# Design review: a minibinder against a possible gamma-glutamyl-gamma-aminobutyrate hydrolase

Target sequence: MKKIAITAGISNNTLQVDRNIIDIVAKNGYLPLVLAPVSLKAMPEPKADFDALILTDGDDITPIFYNEEPLPELGVTDPHRDQYELNLIKASHEANVPILGIGRGMQMLNVAFGGSLFQDIYGQNSGAGIQHVQKTPLSQASHHVNVTAESILNKATGAHPYVNSSHHQAIKKVADNFNIVATAPDGIIEAIESSDQSMRGIQWRVDKLNDNNQDKIFEQFFNSIQ

Starting binder, 88 residues: MSSKPPKNLKEFYEYFEEVLEEIADAIKAGDKEKVVEKMKAKGFSEEAIKAIIDALESGRFKGLSKEDIVAYLLFRLYMLYEAREAKK

Predicted complex (target, then binder):
Amino acid sequence: MKKIAITAGISNNTLQVDRNIIDIVAKNGYLPLVLAPVSLKAMPEPKADFDALILTDGDDITPIFYNEEPLPELGVTDPHRDQYELNLIKASHEANVPILGIGRGMQMLNVAFGGSLFQDIYGQNSGAGIQHVQKTPLSQASHHVNVTAESILNKATGAHPYVNSSHHQAIKKVADNFNIVATAPDGIIEAIESSDQSMRGIQWRVDKLNDNNQDKIFEQFFNSIQ
Amino acid sequence: MSSKPPKNLKEFYEYFEEVLEEIADAIKAGDKEKVVEKMKAKGFSEEAIKAIIDALESGRFKGLSKEDIVAYLLFRLYMLYEAREAKK
């Protein structure tokens, strides 16, 4: 049985991970392996210990990792989780383990390869002009995105899917090895794909929106596992 | 394995682990001279040394545990190492 590693956060000294990701992995015939951010000596060995990596959503990313000082609108951060995941991403990519980043997970992929973030899209000159922190439940789509025709993502969603949104940070500079493959109507980056197609990031909560497009996105990821 | 250049993150960590621990101790002590000494002795580039010293002088390690400092050093120094190897 192939194993899919799933990252998790810590809040109030308690490991936390969204159940939806675990359930999706398990029902598709994979062993969900939840990873707590621990010492690097205890970090599992990509490929030997797991076959694919899902980076989950969570709190804000510590700006030191993209060489910035914290801005006033920066939310809660966990630099221990940040550094653990950055090292896990690099090791996984080197081992040819495919990676899917969801929400914060997309932003972590970008930072791991030298990109940067808007710490708050509304407090910075990001161009944000629509609601990205939706007030309605994430089971409801709130805005569309424009998906590039040549992307892997387009094959799952078409050009103008309607998606949910729950983020106040966003990619500012995309890392050189990634292509931007989806943008919101205000230009906020919503998805990236690495040039070698081994890494994919999606800003919206694919795991909380229940439609055929999201099923196809997960299917694409599972089909990339060797 | 000390004689062969690291080819990936795992080998890099194995090769540099002891010195990363020593650098982290020096950082917590605020001892810039020891940071430079340890990094030069292990063959880190001037670019890598400058990056760590700039971070130390700007207070970016303040409040981090030794383990978090070691992990930051691994990530940062490996990125610089990887970039130099990619130019070859």

The target is a possible gamma-glutamyl-gamma-aminobutyrate hydrolase, or one domain of it. Its site mixes nonpolar side chains (Leu40, Ile64, Phe65, Pro79, Leu86) with polar ones (Asn67, His80, Gln83, Asn87) and charges (Lys41, Glu45, Glu69, Lys90, Glu94). The starting binder meets it with helix 1, helix 4 and the loop before helix 4.

All structures and binding outcomes here are computed predictions, not measurements. Each variant is built on and compared with the template, the best design so far.

## 1. p.Phe12Tyr/p.Leu74Asn

The p.Phe12Tyr/p.Leu74Asn pair seems, in the model, to hurt binding badly. In the template, binder Leu74 rests against target Leu40, while binder Phe12 has no steady target contact. The variant cannot be placed reliably on the target. A polar amide is plausibly a poor partner for Leu40, but an effect of Tyr12 on the binder's fold cannot be excluded. Neither mutation is kept.

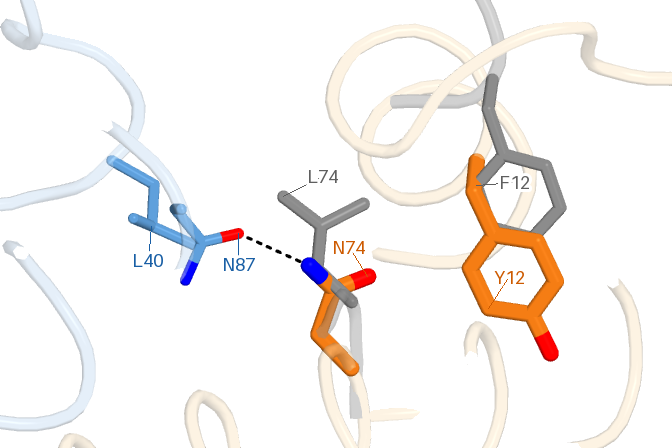
Binder p.Leu74Asn and p.Phe12Tyr are shown with target Leu40 and Asn87, with old side chains in gray, new ones in orange and target residues in blue. These views use one predicted model apiece and draw its polar contacts as dashes; the discussion ignores those that don't recur across predictions.

## 2. p.Arg60Tyr/p.Glu82Gln

When p.Arg60Tyr/p.Glu82Gln is introduced into the template, predicted binding is greatly improved. Binder Arg60 lies against target Ile64 and Asn67 and forms a salt bridge with Glu69; tyrosine keeps the Ile64 contact and hydrogen-bonds to target Gln83. Binder Glu82 pairs with target Lys90 but sits close to the like charge of Glu94, whereas neutral glutamine hydrogen-bonds to both. Relief of that repulsion is a reasonable explanation, although the two mutations are not separated. Both enter the template.

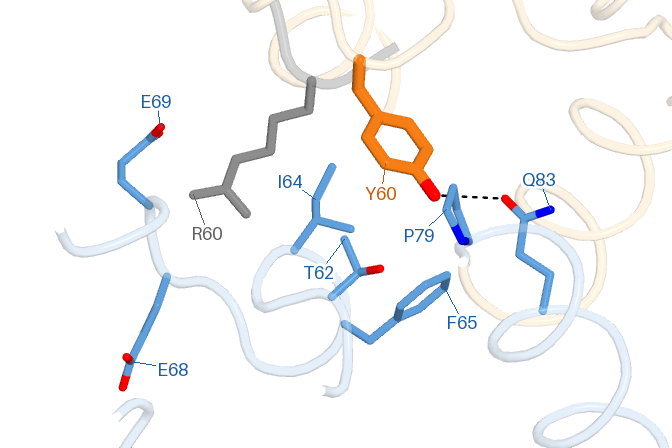
Binder p.Arg60Tyr is shown among target Ile64, Phe65, Glu69 and Gln83.

## 3. p.Tyr60Arg/p.Ala71Tyr

For the p.Tyr60Arg/p.Ala71Tyr variant, the computed strength of binding shrinks sharply. The reversion removes the binder tyrosine that meets target Ile64 and Gln83. Binder Ala71, on helix 4, touches target Leu40 and makes a backbone hydrogen bond to Asn87. Such a close approach may leave no room for a ring, but there is no dependable model of the variant to confirm a clash. The template stands.

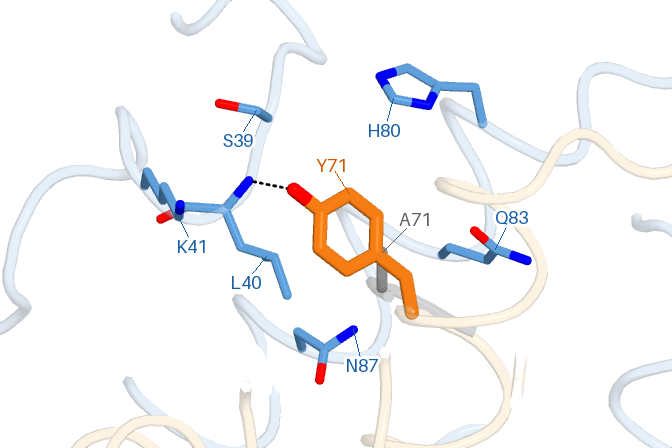
Binder p.Ala71Tyr is shown with target Leu40, His80, Gln83 and Asn87.

## 4. p.Leu9Phe/p.Tyr60Glu

Introducing p.Leu9Phe/p.Tyr60Glu into the binder greatly lowers its predicted affinity. Binder Phe9, on helix 1, keeps leucine's contacts with target Asn87 and Ala91 and reaches Lys90 and Glu94, but loses the backbone hydrogen bond to Glu94. Binder Glu60 still touches target Ile64 without bonding to Gln83. The larger ring may displace the backbone, or the new acid may sit poorly near target Glu69. Both mutations are dropped.

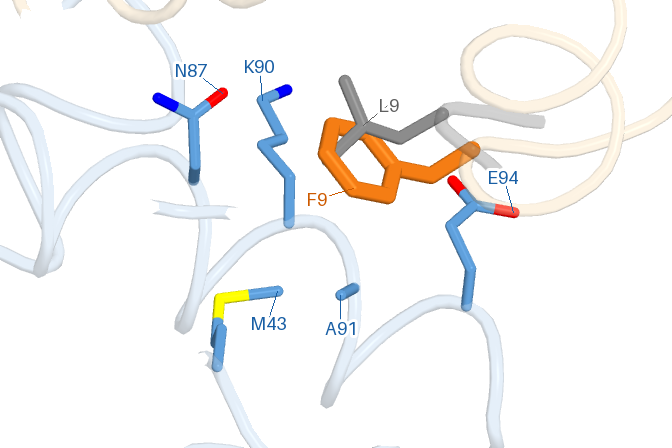
Binder p.Leu9Phe is shown with target Asn87, Lys90, Ala91 and Glu94.

## 5. p.Tyr72Leu/p.Arg76Met

As for p.Tyr72Leu/p.Arg76Met, the binder is expected to end up binding far worse. On helix 4, binder Leu72 retains tyrosine's contacts with target Ile64 and Phe65 but not Gln83. Binder Met76 cannot replace arginine's hydrogen bond to target Asn67. Hydrogen bonds from elsewhere in the binder to target Gln83 and Asn87 also disappear, suggesting that the helix seats differently. The template is unchanged.

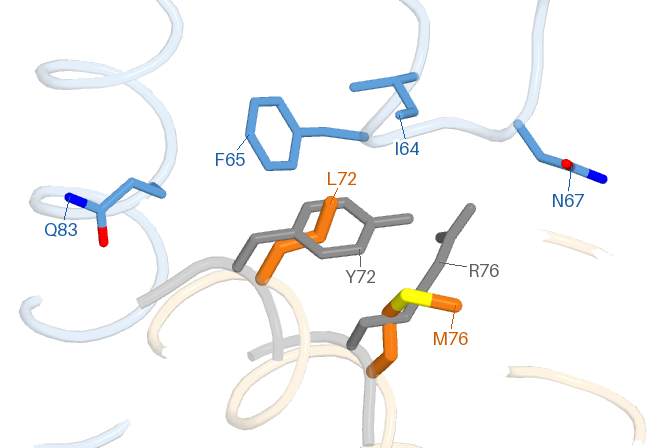
Binder p.Tyr72Leu/p.Arg76Met is shown with target Ile64, Phe65, Asn67 and Gln83.

## 6. p.Lys10His/p.Tyr78Arg

The p.Lys10His/p.Tyr78Arg pair appears to hurt modelled binding severely, and no trustworthy complex emerges. In the template, binder Lys10 forms a salt bridge with target Glu45, and binder Tyr78 lies along target Lys90 and Glu94, hydrogen-bonding to the latter. Mostly neutral histidine would probably give up the bridge, while arginine would bring a positive charge beside Lys90. Either could be responsible, and neither is kept.

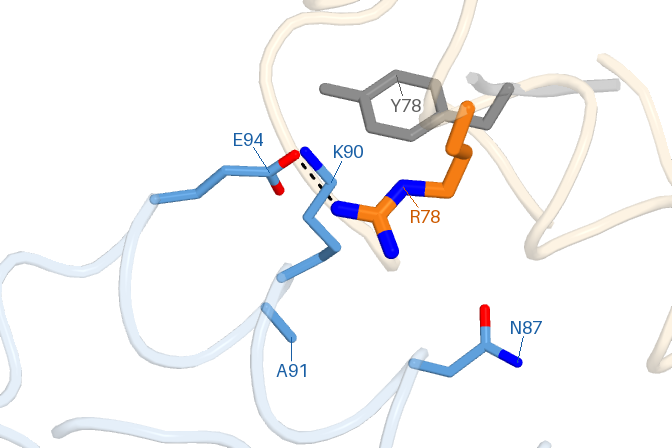
Binder p.Tyr78Arg is shown with target Asn87, Lys90, Ala91 and Glu94.

## 7. p.Leu9Asn/p.Glu67Asn

When p.Leu9Asn/p.Glu67Asn is introduced, predicted binding is much weakened. Binder Leu9 nestles against target Asn87 and Ala91 in the template, whereas binder Glu67 only grazes target Ser39. Loss of leucine's nonpolar bulk is thus the likelier cause, though the variant's position on the target is too uncertain to check. The template stays.

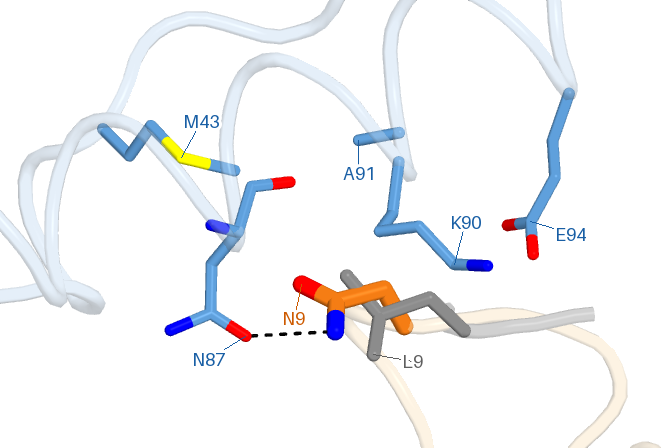
Binder p.Leu9Asn is shown with target Met43, Asn87, Ala91 and Glu94.

## 8. p.Asn8Arg/p.Leu74Trp

For the p.Asn8Arg/p.Leu74Trp variant, modelled binding strength falls steeply. In the template, binder loop residue Asn8 touches target Glu94, and binder Leu74 fits against target Leu40 and Asn87. Arginine might be expected to suit Glu94, but tryptophan may be too large for leucine's space. Without a credible bound structure this remains a guess. Neither mutation is carried forward.

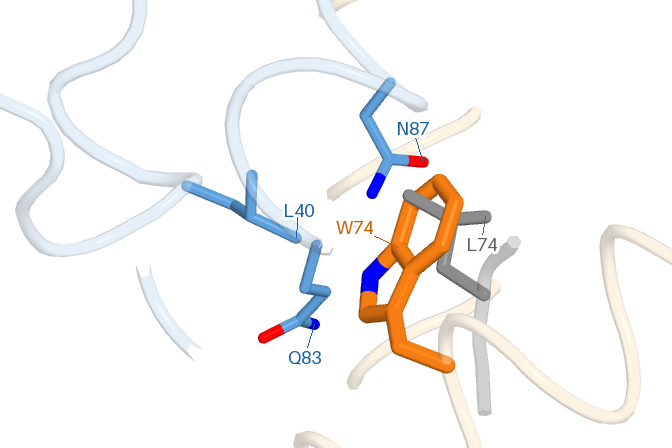
Binder p.Leu74Trp is shown with target Leu40, Gln83 and Asn87.

## 9. p.Phe75Trp

Introducing p.Phe75Trp into the binder lowers its computed affinity. Binder Phe75, on helix 4, sits among target Phe65, Leu86, Lys90 and Ala112. Tryptophan keeps all but Lys90 and adds a hydrogen bond to the Ala112 backbone. Nearby, binder Met79 picks up target Lys90, and binder Ala71 replaces Tyr72 against target Gln83. The larger ring seems to disturb the fit by more than its new bond repays. Phe75 stays.

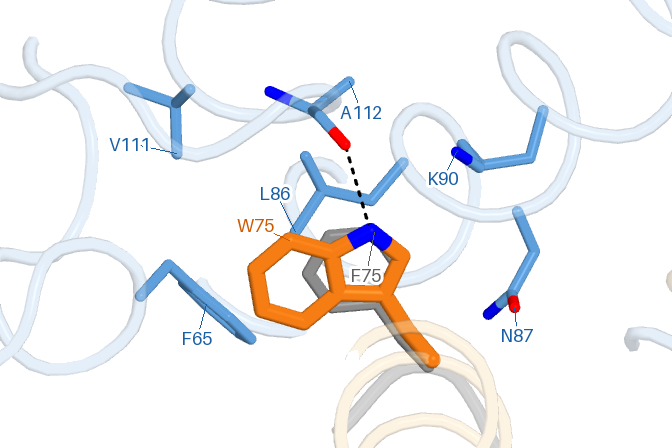
Binder p.Phe75Trp is shown with target Phe65, Leu86, Lys90 and Ala112.

## 10. p.Leu9Lys/p.Leu74Gln

With p.Leu9Lys/p.Leu74Gln, the binder ends up binding far worse in the prediction, and its placement becomes unreliable. The template's two leucines together cover target Leu40, Asn87 and Ala91. Charged and polar side chains are costly to strip of water, which may explain the result, though their separate effects are unknown. Both leucines remain.

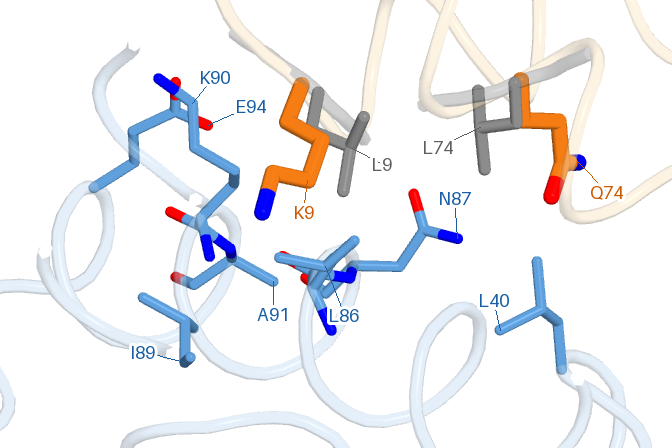
Binder p.Leu9Lys/p.Leu74Gln is laid onto the template's pose, with target Leu40, Asn87, Ala91 and Glu94.

## 11. p.Glu17Leu/p.Arg76Leu

The p.Glu17Leu/p.Arg76Leu pair seems to do great harm to predicted binding. In the template, binder Glu17 only brushes target Lys41, while binder Arg76 hydrogen-bonds to target Asn67. Neither leucine finds a lasting partner, and binder Asn8 and Tyr60 let go of target Glu94 and Gln83, respectively. As in variant 5, a nonpolar residue at position 76 accompanies a large loss, hinting that the Asn67 bond matters. The template is retained.

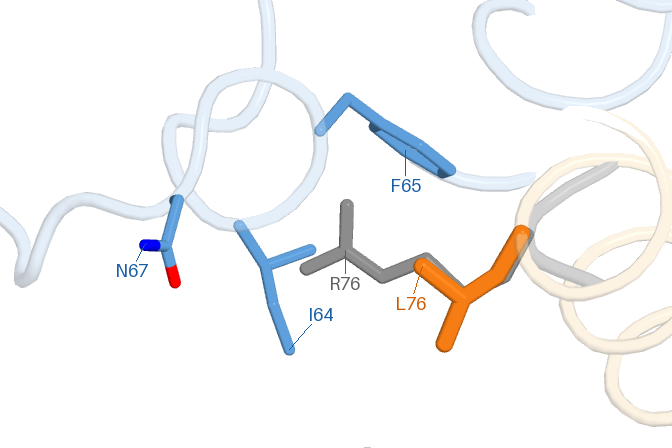
Binder p.Arg76Leu is shown with target Ile64, Phe65 and Asn67.

## 12. p.Asn8Phe/p.Tyr60Phe

When p.Asn8Phe/p.Tyr60Phe is introduced into the template, computed binding is greatly weakened. Binder Phe8 still touches target Glu94, and binder Phe60 still touches target Ile64 but lacks the hydroxyl that bonds to Gln83. These modest contact changes do not explain so large a loss. Neither mutation is kept.

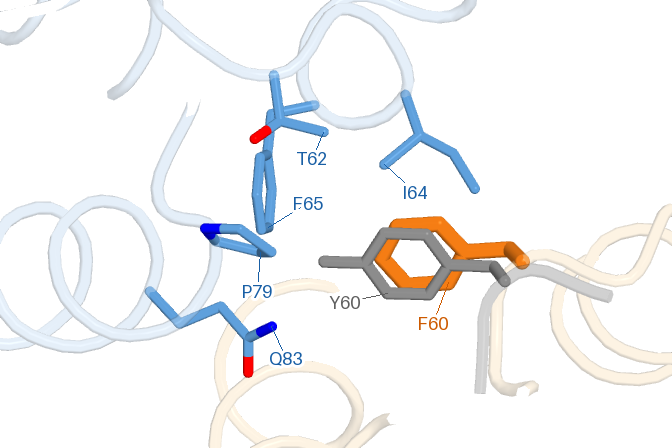
Binder p.Tyr60Phe is shown with target Ile64, Phe65, Pro79 and Gln83.

## 13. p.Ala71Gly

For the p.Ala71Gly variant, the predicted strength of binding grows. Binder Gly71 gives up alanine's contact with target Leu40 but keeps the backbone hydrogen bond to Asn87. Binder Glu67 now bonds to the backbone of target Ser39. At target Gln83, binder Asp68 trades a backbone hydrogen bond for a side-chain one, while binder Tyr60 and Tyr72 lose their contacts.

Glycine usually destabilizes a helix, but removing the methyl group may let helix 4 settle closer, which would also fit the outcome with Tyr71 in variant 3. Gly71 joins the template.

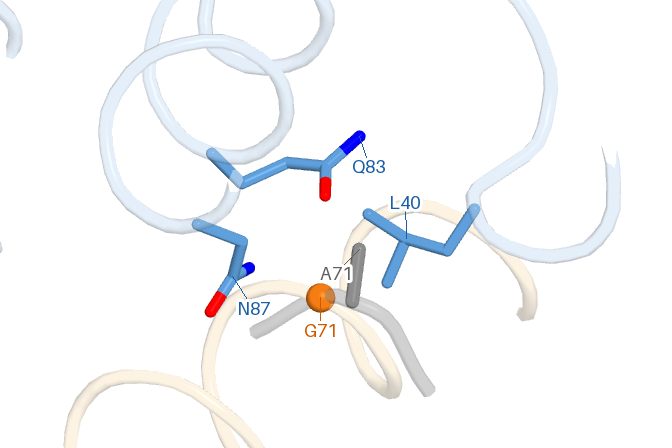
Binder p.Ala71Gly is shown with target Leu40, Gln83 and Asn87.

## 14. p.Phe61Leu/p.Leu64Phe

Introducing p.Phe61Leu/p.Leu64Phe into the binder raises its modelled affinity. In the binder's loop, Phe61 has no steady target contact, whereas Leu61 reaches target Ile64. Binder Leu64 touches only target Pro79, whereas Phe64 spreads across target Ile64, Phe65 and Pro79. Fuller coverage of this nonpolar patch probably explains the gain, and the pair is carried forward together.

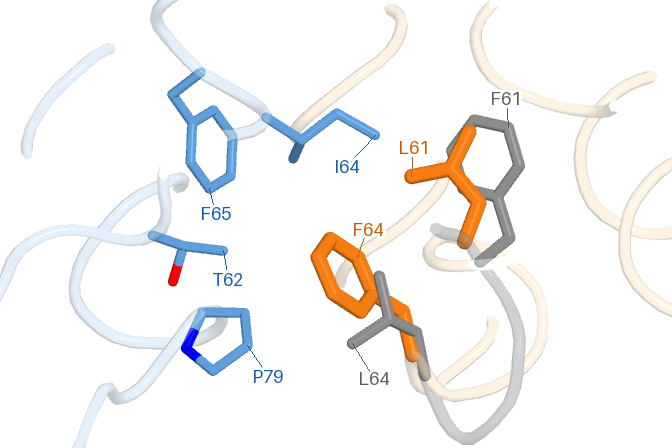
Binder p.Phe61Leu/p.Leu64Phe is shown with target Thr62, Ile64, Phe65 and Pro79.

## 15. p.Tyr60Arg

As for p.Tyr60Arg, the binder is predicted to bind about as well as before. In this template, binder Tyr60 lies against target Glu69 and Pro70; arginine instead touches target Ile64 and forms a salt bridge with Glu69. The two arrangements appear interchangeable. This points toward Gln82 in variant 2 and Tyr71 in variant 3 as the larger influences, although the surroundings have since changed. Tyr60 stays.

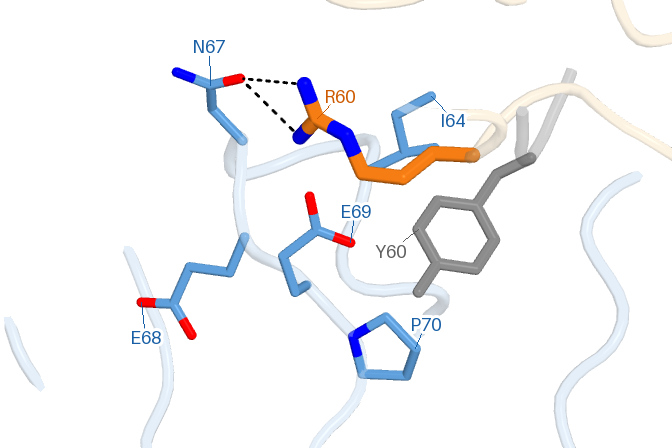
Binder p.Tyr60Arg is shown with target Ile64, Asn67, Glu69 and Pro70.

## 16. p.Glu21Gln

The p.Glu21Gln mutation seems not to matter for predicted binding. Binder Glu21, on helix 1, forms a salt bridge with target Lys41, and glutamine makes no stable contact in its place. Elsewhere, binder Phe64 gains contact with target Thr62. The bridge may be dispensable because binder Glu17 also pairs with Lys41. The template keeps Glu21.

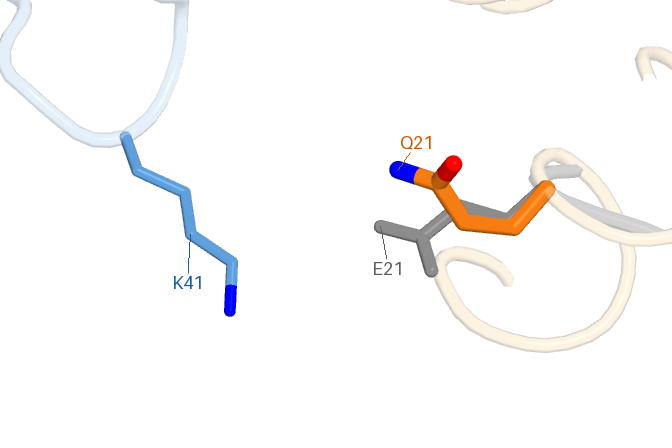
Binder p.Glu21Gln is shown with target Lys41.

## The resulting design

The best design is variant 14, which carries p.Arg60Tyr/p.Phe61Leu/p.Leu64Phe/p.Ala71Gly/p.Glu82Gln. It is predicted to bind far better than the starting binder, with a confidently modelled interface.

Final sequence: MSSKPPKNLKEFYEYFEEVLEEIADAIKAGDKEKVVEKMKAKGFSEEAIKAIIDALESGYLKGFSKEDIVGYLLFRLYMLYQAREAKK

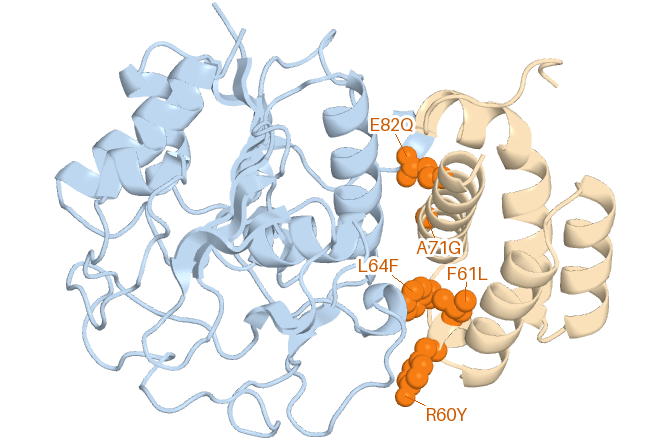
The whole final complex is shown with the target in pale blue, the binder in pale orange and side chains that differ from the start as orange spheres.

## What this target wants from a binder

The predictions favor an interface carried by helix 4, with very little bulk at binder position 71, where glycine beats alanine. Around it, binder Leu74 meets target Asn87, binder Tyr72 covers target Ile64 and Phe65, and binder Phe75 suits the space by target Leu86 and Ala112 better than tryptophan does. In the binder's loop, leucine at 61 with phenylalanine at 64 is favored against target Ile64, Phe65 and Pro79. On helix 1, binder Leu9 rests against target Asn87 and Ala91.

The favored polar partners are binder Arg76 for target Asn67, and binder Tyr78 and neutral Gln82 for the opposite charges of target Lys90 and Glu94. Binder Asp68 bonds to target His80 and Gln83, and binder Lys10 to target Glu45, though neither is tested alone. Binder position 60 accepts tyrosine or arginine, and position 21 glutamate or glutamine.

The predictions argue against larger rings at binder positions 71 and 75, polar or bulkier replacements for Leu9 and Leu74, nonpolar residues at 76, and like charges beside target Lys90 or Glu94. Apart from tryptophan at 75, these cautions rest on paired mutations, so they are less certain for any single position.